Researcher: How does a binder grip an exposed strand edge, where backbone groups need hydrogen bonds and neighbouring greasy side chains need cover? That is the problem on this CinA C-terminal domain-containing protein from Bdellovibrionales.

The target sequence, possibly one domain of the protein, is: MSNLASKVNKLKERFEIRGLTLSCAESCTGGLLSATISSQPGISSFFLGAIVSYHRSFKNKILQVPLSLLDVVGEVSLPVATKMAQGARAVTGSNWAVAITGVAGPTGGTLDKPVGLVCFAIAGPGFSISEIKKFDKNLMREEIQRLSVEYALDLLLKCTM

The starting 83-residue minibinder is: DNDPALQRKAQAALVRIVALAAKILKDQDFKDGDETKIYAEWPLFSEKTGKDKKLVVNIVYRVENGIGVATVRHKIVPKDADN

Predicted structure:
């Protein structure tokens, strides 16, 4: 059983026991987090689905991220990641949501927001928390995406203990 | 301002947020010079004013010379405030 599958099954067991539900808001991972979660049997018991808000218009129109915020701090930022997770909770009615927004590369990086910079957010009952990670910019796009999925699962496990 | 009940709730939330942040950071493999940031929100309600508020917490964690140092800043703001 793969490392990712083990993490998903641990979440499934925890959420099922507590009667809790999960949704995702993805950007740079393009749906890979939701695909990883849904690859395991029986996840419909807790997993409601995902919103792939790749373009800023989806972040605004679907996840309710203010355009003014997007303009001021950019799509790859802790405030936007936080709003994405909160938006996913609001739209889907899930108890928990996880959001990922970042620069998977190989292009699209800037000095301020280089390739490998990824923001994560968790929103749950009674709070939200977000973290910024800086993966090695020389990694392949697919590896940055995979590491982002893995870290999102780890963060969920830590926040829902 | 002069809202001791709100301040007590905010302080309790801050303790919980800092504890979670420590758990998040504990198992990571940080190198000298690494820096990471954590941002958190916790909803609050002011009984004094009848208004929804939130505790906002910003944590900057930095490792230098094998020593990790966290700087924690927090404030209470209106529910709809952007940071």
């Amino acid at each position: 059983m793969s490392n990712l599958a083990s993490k998903v099954n641990k979440l499934k067991e925890r959420f099922e026991i507590r009667g809790l539900t999960l949704s995702c808001a993805e950007s740079c991972t393009g749906g890979l987090l939701s695909a990883t979660i849904s690859s395991q049997p029986g996840i419909s018991s807790f997993f409601l689905g995902a919103i792939v808000s790749y373009h800023r218009s989806f972040k605004n129109k679907i996840l309710q991220v203010p355009l003014s915020l997007l303009d001021v701090v950019g799509e790859v930022s802790l405030p936007v990641a936080t709003k994405m997770a909160q938006g996913a909770r609001a739209v889907t009615g899930s108890n928990w949501a996880v959001a990922i927004t970042g620069v998977a590369g190989p292009t699209g990086g800037t000095l301020d927001k280089p390739v490998g910079l990824v923001c994560f957010a968790i929103a749950g009952p009674g709070f939200s928390i977000s973290e910024i990670k800086k993966f090695d910019k020389n990694l392949m796009r697919e590896e940055i995406q995979r590491l982002s999925v893995e870290y999102a699962l780890d963060l969920l496990l830590k926040c829902t203990m | 301002d002069n809202d001791p009940a709100l301040q007590r709730k905010a302080q309790a939330a801050l303790v919980r947020i800092v504890a979670l942040a420590a758990k998040i950071l504990k198992d990571q493999d940080f190198k000298d010079g690494d820096e990471t940031k954590i941002y958190a929100e916790w909803p609050l309600f002011s009984e004094k004013t009848g208004k929804d508020k939130k505790l906002v917490v910003n944590i900057v964690y930095r490792v230098e010379n094998g020593i990790g140092v966290a700087t924690v800043r927090h404030k209470i703001v209106p529910k709809d405030a952007d940071n």

Modeller: Every structure and binding effect described here is computed, not measured. The binder's first strand pairs with the target's strand from S128 to I132, while its first helix lies against target F127, I129, L155 and C159. Each step mutates the reference, meaning the best design so far, and is compared with it.

Researcher: Step 1 changes L to I at position 20, I to W at 24, A to S at 40 and N to G at 83. What happens?

Modeller: It underperforms badly in silico, with no reliable binding pose. In the reference, binder L20, I24 and A40 all rest on target I129, while binder N83 only grazes target P79. Tryptophan may crowd that cluster and serine may make it too polar, but no mutation can be singled out.

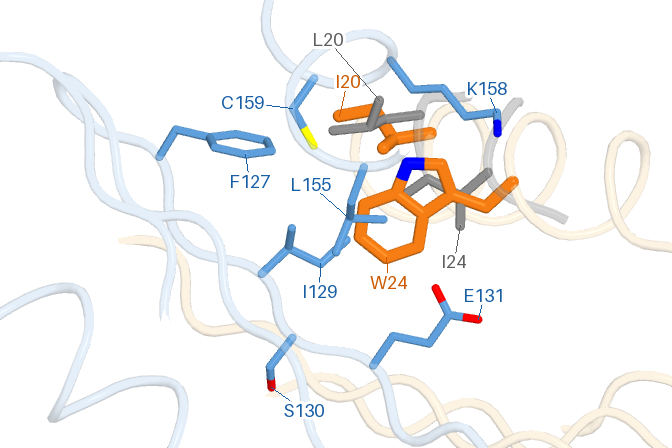
I to W at position 24 and L to I at 20 near target F127, I129 and L155, with old side chains gray, new ones orange and target residues blue. Each close-up shows one of several predicted models, with close polar atoms joined by dashes; only those that persist from model to model count as bonds in the text.

Researcher: What about I to L at position 24 alone?

Modeller: The modelled interaction gets weaker. Isoleucine reaches from the helix to target I129 and L155, and its backbone hydrogen-bonds to target K158. Leucine touches L155 and K158 but loses I129 and that bond. A new salt bridge from binder D27 to K158 apparently cannot compensate, suggesting that shape matters alongside hydrophobicity.

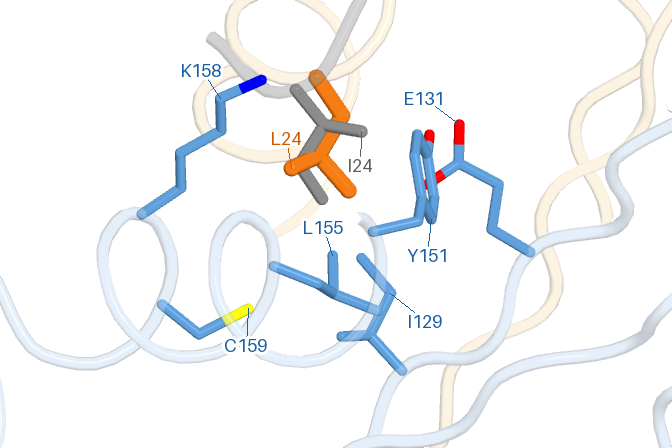
I to L at position 24, near target I129, L155 and K158.

Researcher: Step 3 combines T to R at position 36, I to K at 38, E to R at 41 and D to L at 82.

Modeller: The modelled interface deteriorates sharply, and the binder's placement becomes uncertain. On the reference's pairing strand, T36 hydrogen-bonds to the backbone of target I132, I38 covers target I129 and E131, and E41 bonds to target Q86. Binder D82 is peripheral. Three new positive side chains on that strand may be disruptive, though their effects cannot be separated.

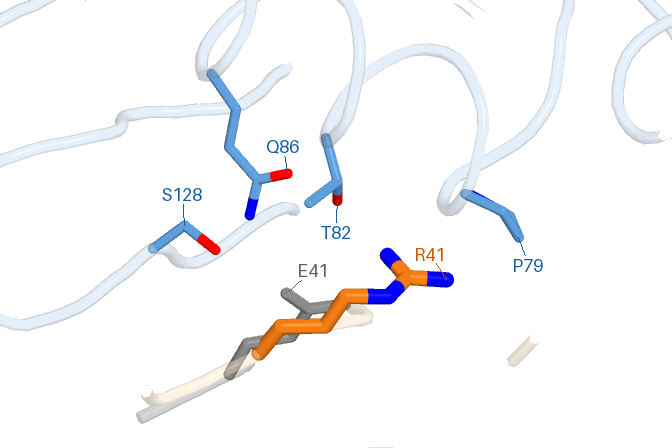
E to R at position 41, laid onto the earlier design's pose, near target T82, Q86 and S128.

Researcher: And I to N at position 24?

Modeller: That is expected to hurt greatly, and no dependable complex emerges. Asparagine puts a polar amide where isoleucine meets target I129 and L155. Those side chains offer no hydrogen bonds, so burying the amide probably costs more than it returns.

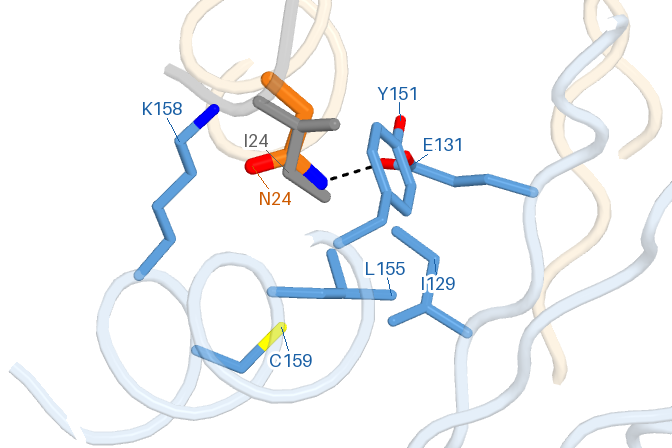
I to N at position 24, beside target I129, L155 and C159.

Researcher: Step 5 brings V to P at position 15, W to Q at 42, P to L at 43 and K to G at 53.

Modeller: The variant underperforms heavily in silico and lacks a trustworthy pose. In the reference, binder W42 lies against target F127 and binder P43 against target G126, while binder V15 and K53 make no lasting contact. Losing the aromatic packing is one possible cause, but this step cannot establish it.

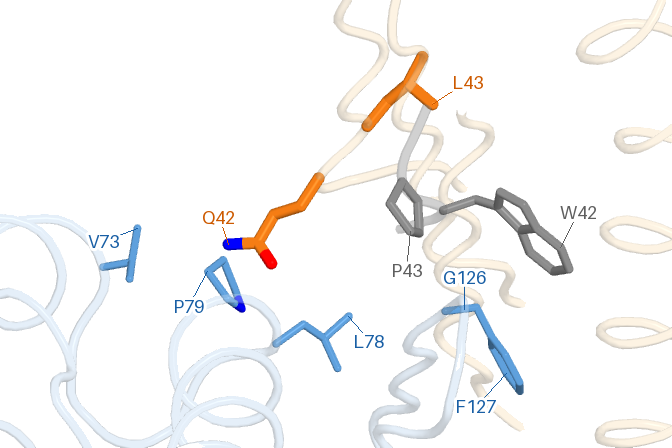
P to L at position 43 and W to Q at 42, laid onto the earlier design's pose, near target G126 and F127.

Researcher: How does I to V at position 38 fare?

Modeller: The modelled interface deteriorates. From the pairing strand, valine touches target I129 and E131 just as isoleucine does, so the contact partners do not explain the drop. Being one carbon smaller, it may fill the space less completely.

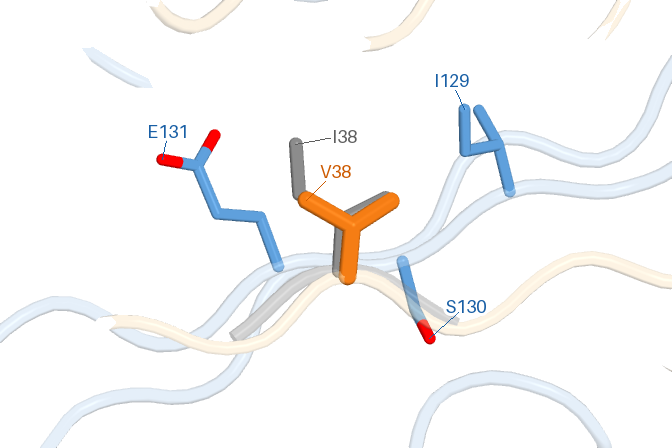
I to V at position 38, with target I129, S130 and E131.

Researcher: Step 7 is L to A at position 20.

Modeller: The modelled interaction is about unchanged, and the reference keeps leucine. Leucine sits against target F127, I129 and C159, whereas alanine merely brushes the first two. Meanwhile, binder I24 gains contact with target E131 and C159, and binder K26 gains a backbone hydrogen bond to target K158. The helix may settle differently, offsetting the loss.

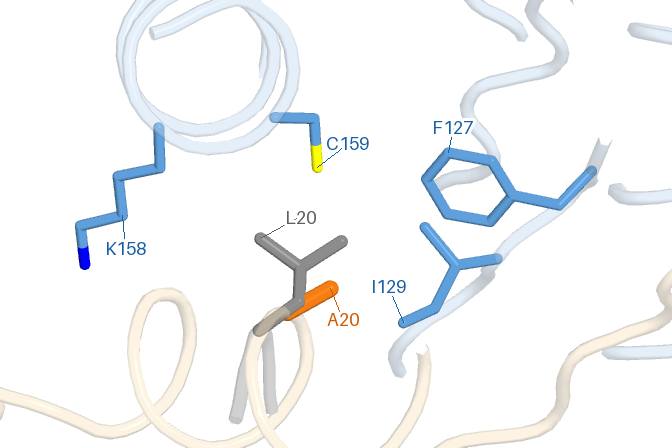
L to A at position 20, near target F127, I129 and C159.

Researcher: What does V to P at position 15 do by itself?

Modeller: It outperforms the reference by a wide margin in silico and is carried forward. Neither residue at this helix position touches the target steadily, so the contacts give no explanation. Proline restricts the backbone and often bends a helix, which might position this one more favorably, but that is conjecture.

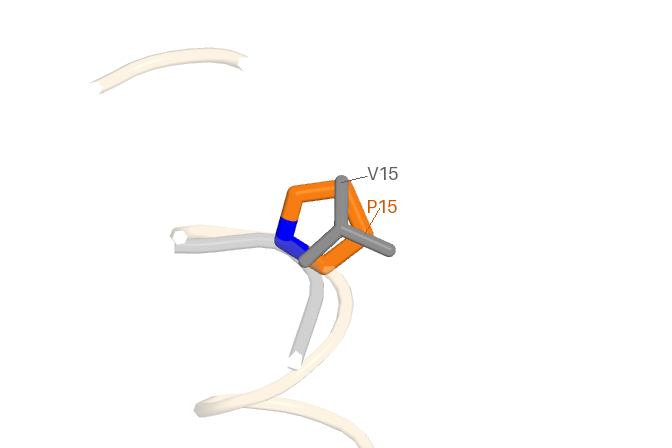
V to P at position 15, with no target residue close enough to be drawn.

Researcher: Step 9 adds I to Q at position 24, E to S at 41, W to L at 42 and N to F at 83.

Modeller: The modelled interaction gets much weaker, with no credible docking. The mutations alter the binder residues that meet target I129 and L155, hydrogen-bond to target Q86 and cover target F127, plus a tail residue that skims target P79. Glutamine may share asparagine's difficulty at position 24, although the cause is not isolated.

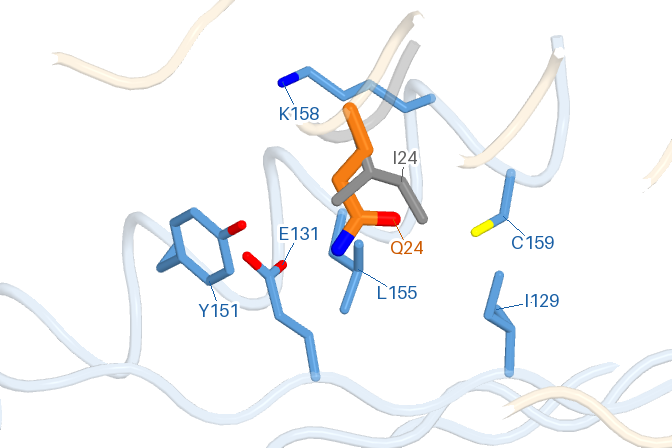
I to Q at position 24, laid onto the earlier design's pose, near target I129 and L155.

Researcher: What about A to F at position 40?

Modeller: It is expected to hurt considerably. Alanine on the pairing strand touches target I129, and phenylalanine reaches target F127 as well. However, binder L20 loses I129, and binder Y39 loses both its contact with target L78 and a backbone hydrogen bond to target S130. The ring seems to wedge its neighbours away.

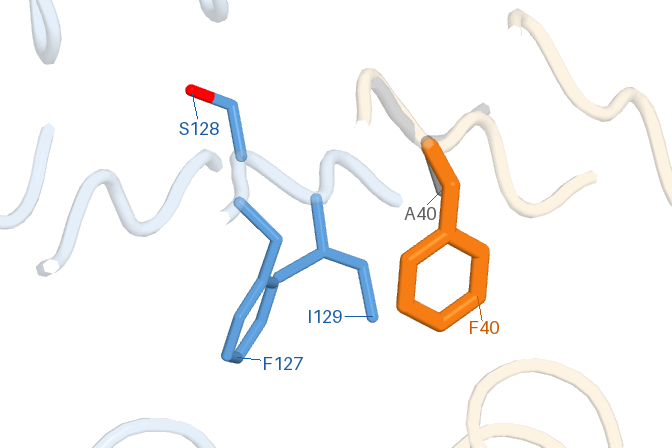
A to F at position 40, beside target F127, S128 and I129.

Researcher: Step 11 has I to R at position 24, Q to K at 28, Y to L at 39 and W to F at 42.

Modeller: This set falls far short of the reference in silico, leaving the pose unresolved. Besides I24's hydrophobic contacts, it puts at risk the hydrogen bonds from binder loop residue Q28 to target E131, K133 and Y151. It also shrinks the side chains covering target L78, T82 and F127. Any of these changes could contribute.

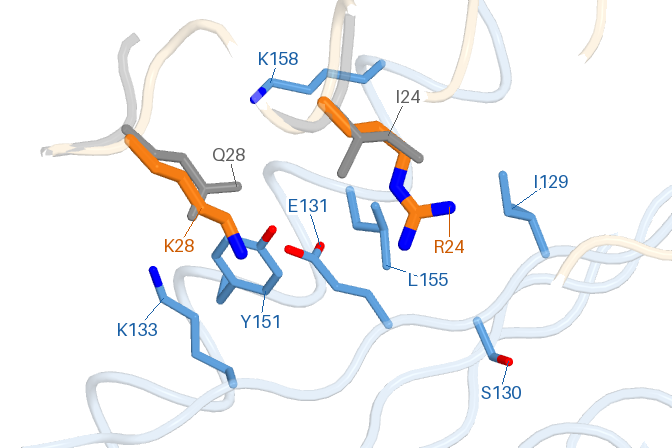
I to R at position 24 and Q to K at 28, laid onto the earlier design's pose, near target I129, K133 and Y151.

Researcher: Step 12 has K to R at position 23, D to P at 29, V to R at 69 and D to N at 82.

Modeller: The modelled interface improves, and all four mutations join the reference. On the helix, arginine keeps lysine's hydrogen bond to the backbone of target K158 and its contact with target M161, but no longer packs against K158. Binder position 82 still touches target L69, positions 29 and 69 have no stable target contact, and Q28 loses its bond to target E131. These contacts do not account for the gain. Proline might stiffen the loop, but no single mutation can take the credit.

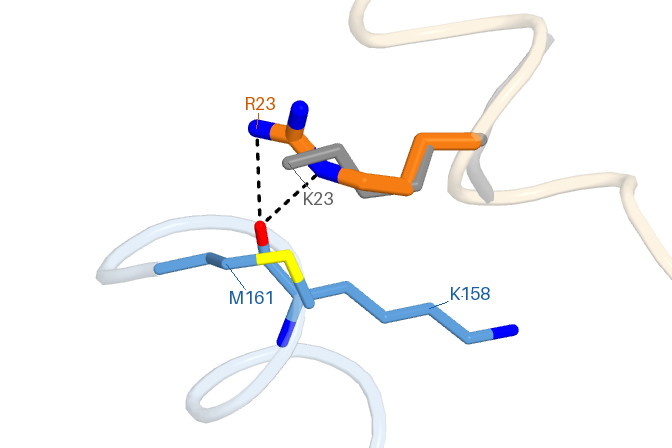
K to R at position 23, near target K158 and M161.

Researcher: And I to R at position 24 on its own?

Modeller: The modelled interface deteriorates severely, and the binder cannot be placed with confidence. A long, charged side chain replaces the compact one against target I129 and L155. As with asparagine, the likely problem is a water-loving group on a greasy surface, and nearby target K158 may add repulsion.

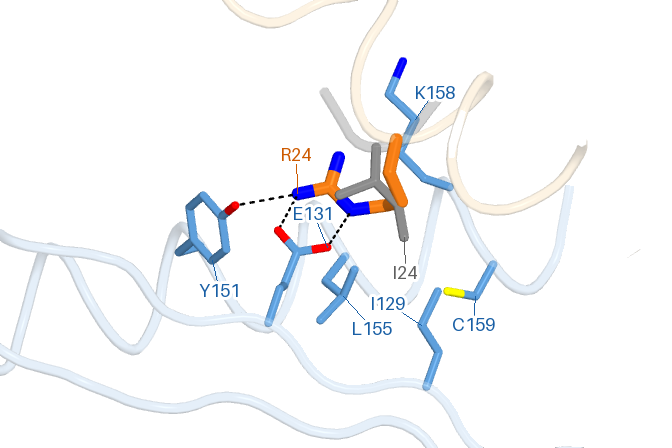
I to R at position 24, with target I129, L155 and K158.

Researcher: Step 14 makes I to L at position 24, Q to T at 28, K to R at 37 and E to D at 41.

Modeller: Together they are expected to hurt a great deal, and no convincing pose remains. Leucine at 24 already underperforms alone. Shorter side chains at 28 and 41 may fail to reach target K133, Y151 and Q86, while binder K37 pairs with target I132 through its backbone, which arginine could in principle preserve. Keeping each residue's chemical class need not keep its fit.

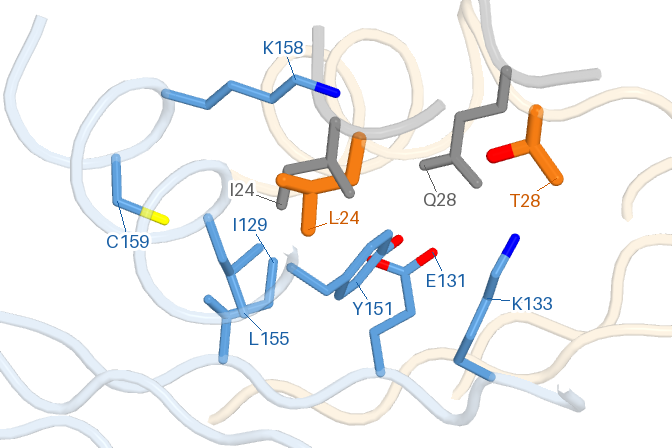
I to L at position 24 and Q to T at 28, near target I129, K133, Y151 and L155.

Researcher: How about A to M at position 40?

Modeller: The modelled interaction becomes far weaker. Methionine retains alanine's contact with target I129, but binder Q28 stops packing against target Y151, and binder Y39 loses a backbone hydrogen bond to target S130. Phenylalanine costs that same bond, suggesting that even a flexible large side chain strains the strand pairing.

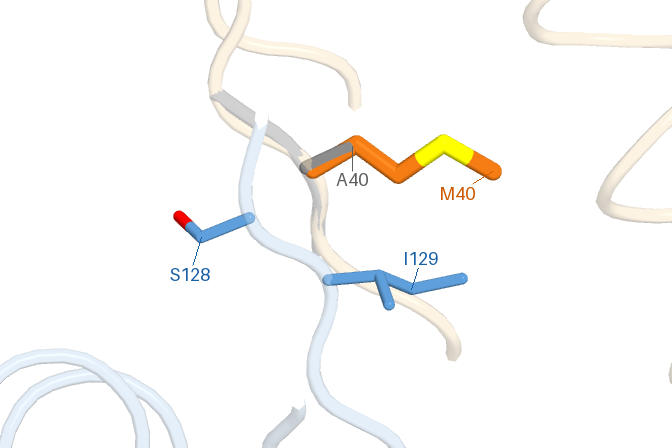
A to M at position 40, beside target S128 and I129.

Researcher: Step 16 is P to L at position 43.

Modeller: It outperforms the reference in silico and is kept. Leucine still touches target G126 and adds a backbone-to-backbone hydrogen bond with it. Proline lacks an amide hydrogen, so replacing it plausibly extends the strand pairing. The gain comes even though binder Y39 loses contact with target L78 and T82. Two mutations from step 5 are thus predicted to help when made separately.

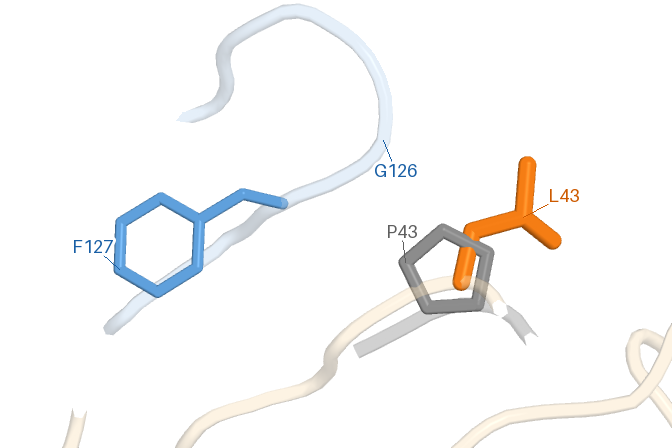
P to L at position 43, near target G126 and F127.

Researcher: What does E to R at position 41 do alone?

Modeller: It underperforms drastically in silico, without a reliable bound arrangement. Glutamate hydrogen-bonds to target Q86 while its backbone pairs with target S128. Arginine is longer, oppositely charged and a hydrogen-bond donor, so it probably cannot reproduce the Q86 contact and may disturb the pairing.

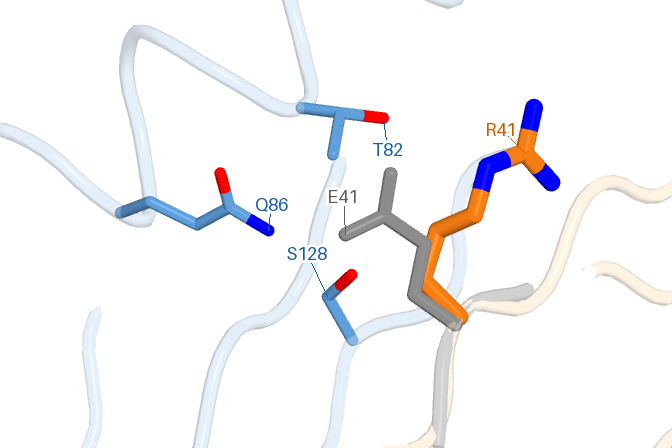
E to R at position 41, with target T82, Q86 and S128.

Researcher: Which design comes out best overall?

Modeller: The reference from step 16, which far outperforms the start in silico and has a confidently predicted interface. It carries V to P at position 15, K to R at 23, D to P at 29, P to L at 43, V to R at 69 and D to N at 82.

Its sequence is: DNDPALQRKAQAALPRIVALAARILKDQPFKDGDETKIYAEWLLFSEKTGKDKKLVVNIVYRVENGIGRATVRHKIVPKDANN

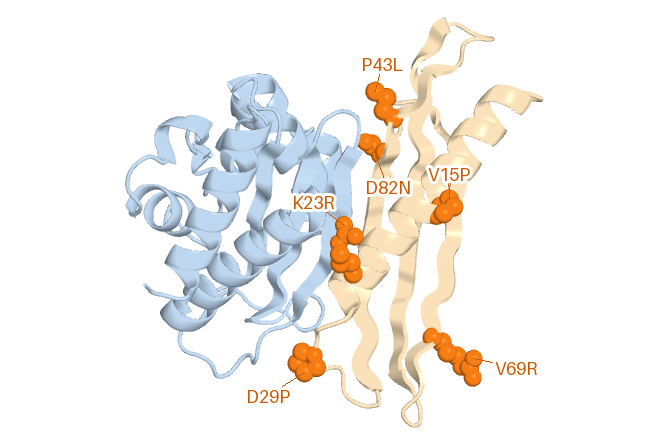
The whole final complex, with the target pale blue, the binder pale orange and side chains that differ from the start as orange spheres.

Researcher: So what does this target want from a binder?

Modeller: The predictions favor a strand whose backbone pairs at binder positions 37, 39, 41 and 43 with target I132, S130, S128 and G126. Along it, they prefer isoleucine over valine at 38, small alanine at 40, glutamate facing target Q86 at 41, and leucine over proline at 43.

On the helix, they favor isoleucine at 24 against target I129 and L155, and proline at 15 for reasons the contacts leave open. Position 20 tolerates alanine. The best design also keeps binder W42 against target F127 and binder Q28 bonded to target K133, Y151 and once again E131, though neither position is mutated alone. The changes to avoid, by these predictions, are polar, charged or differently branched side chains at 24, bulk at 40 and arginine at 41.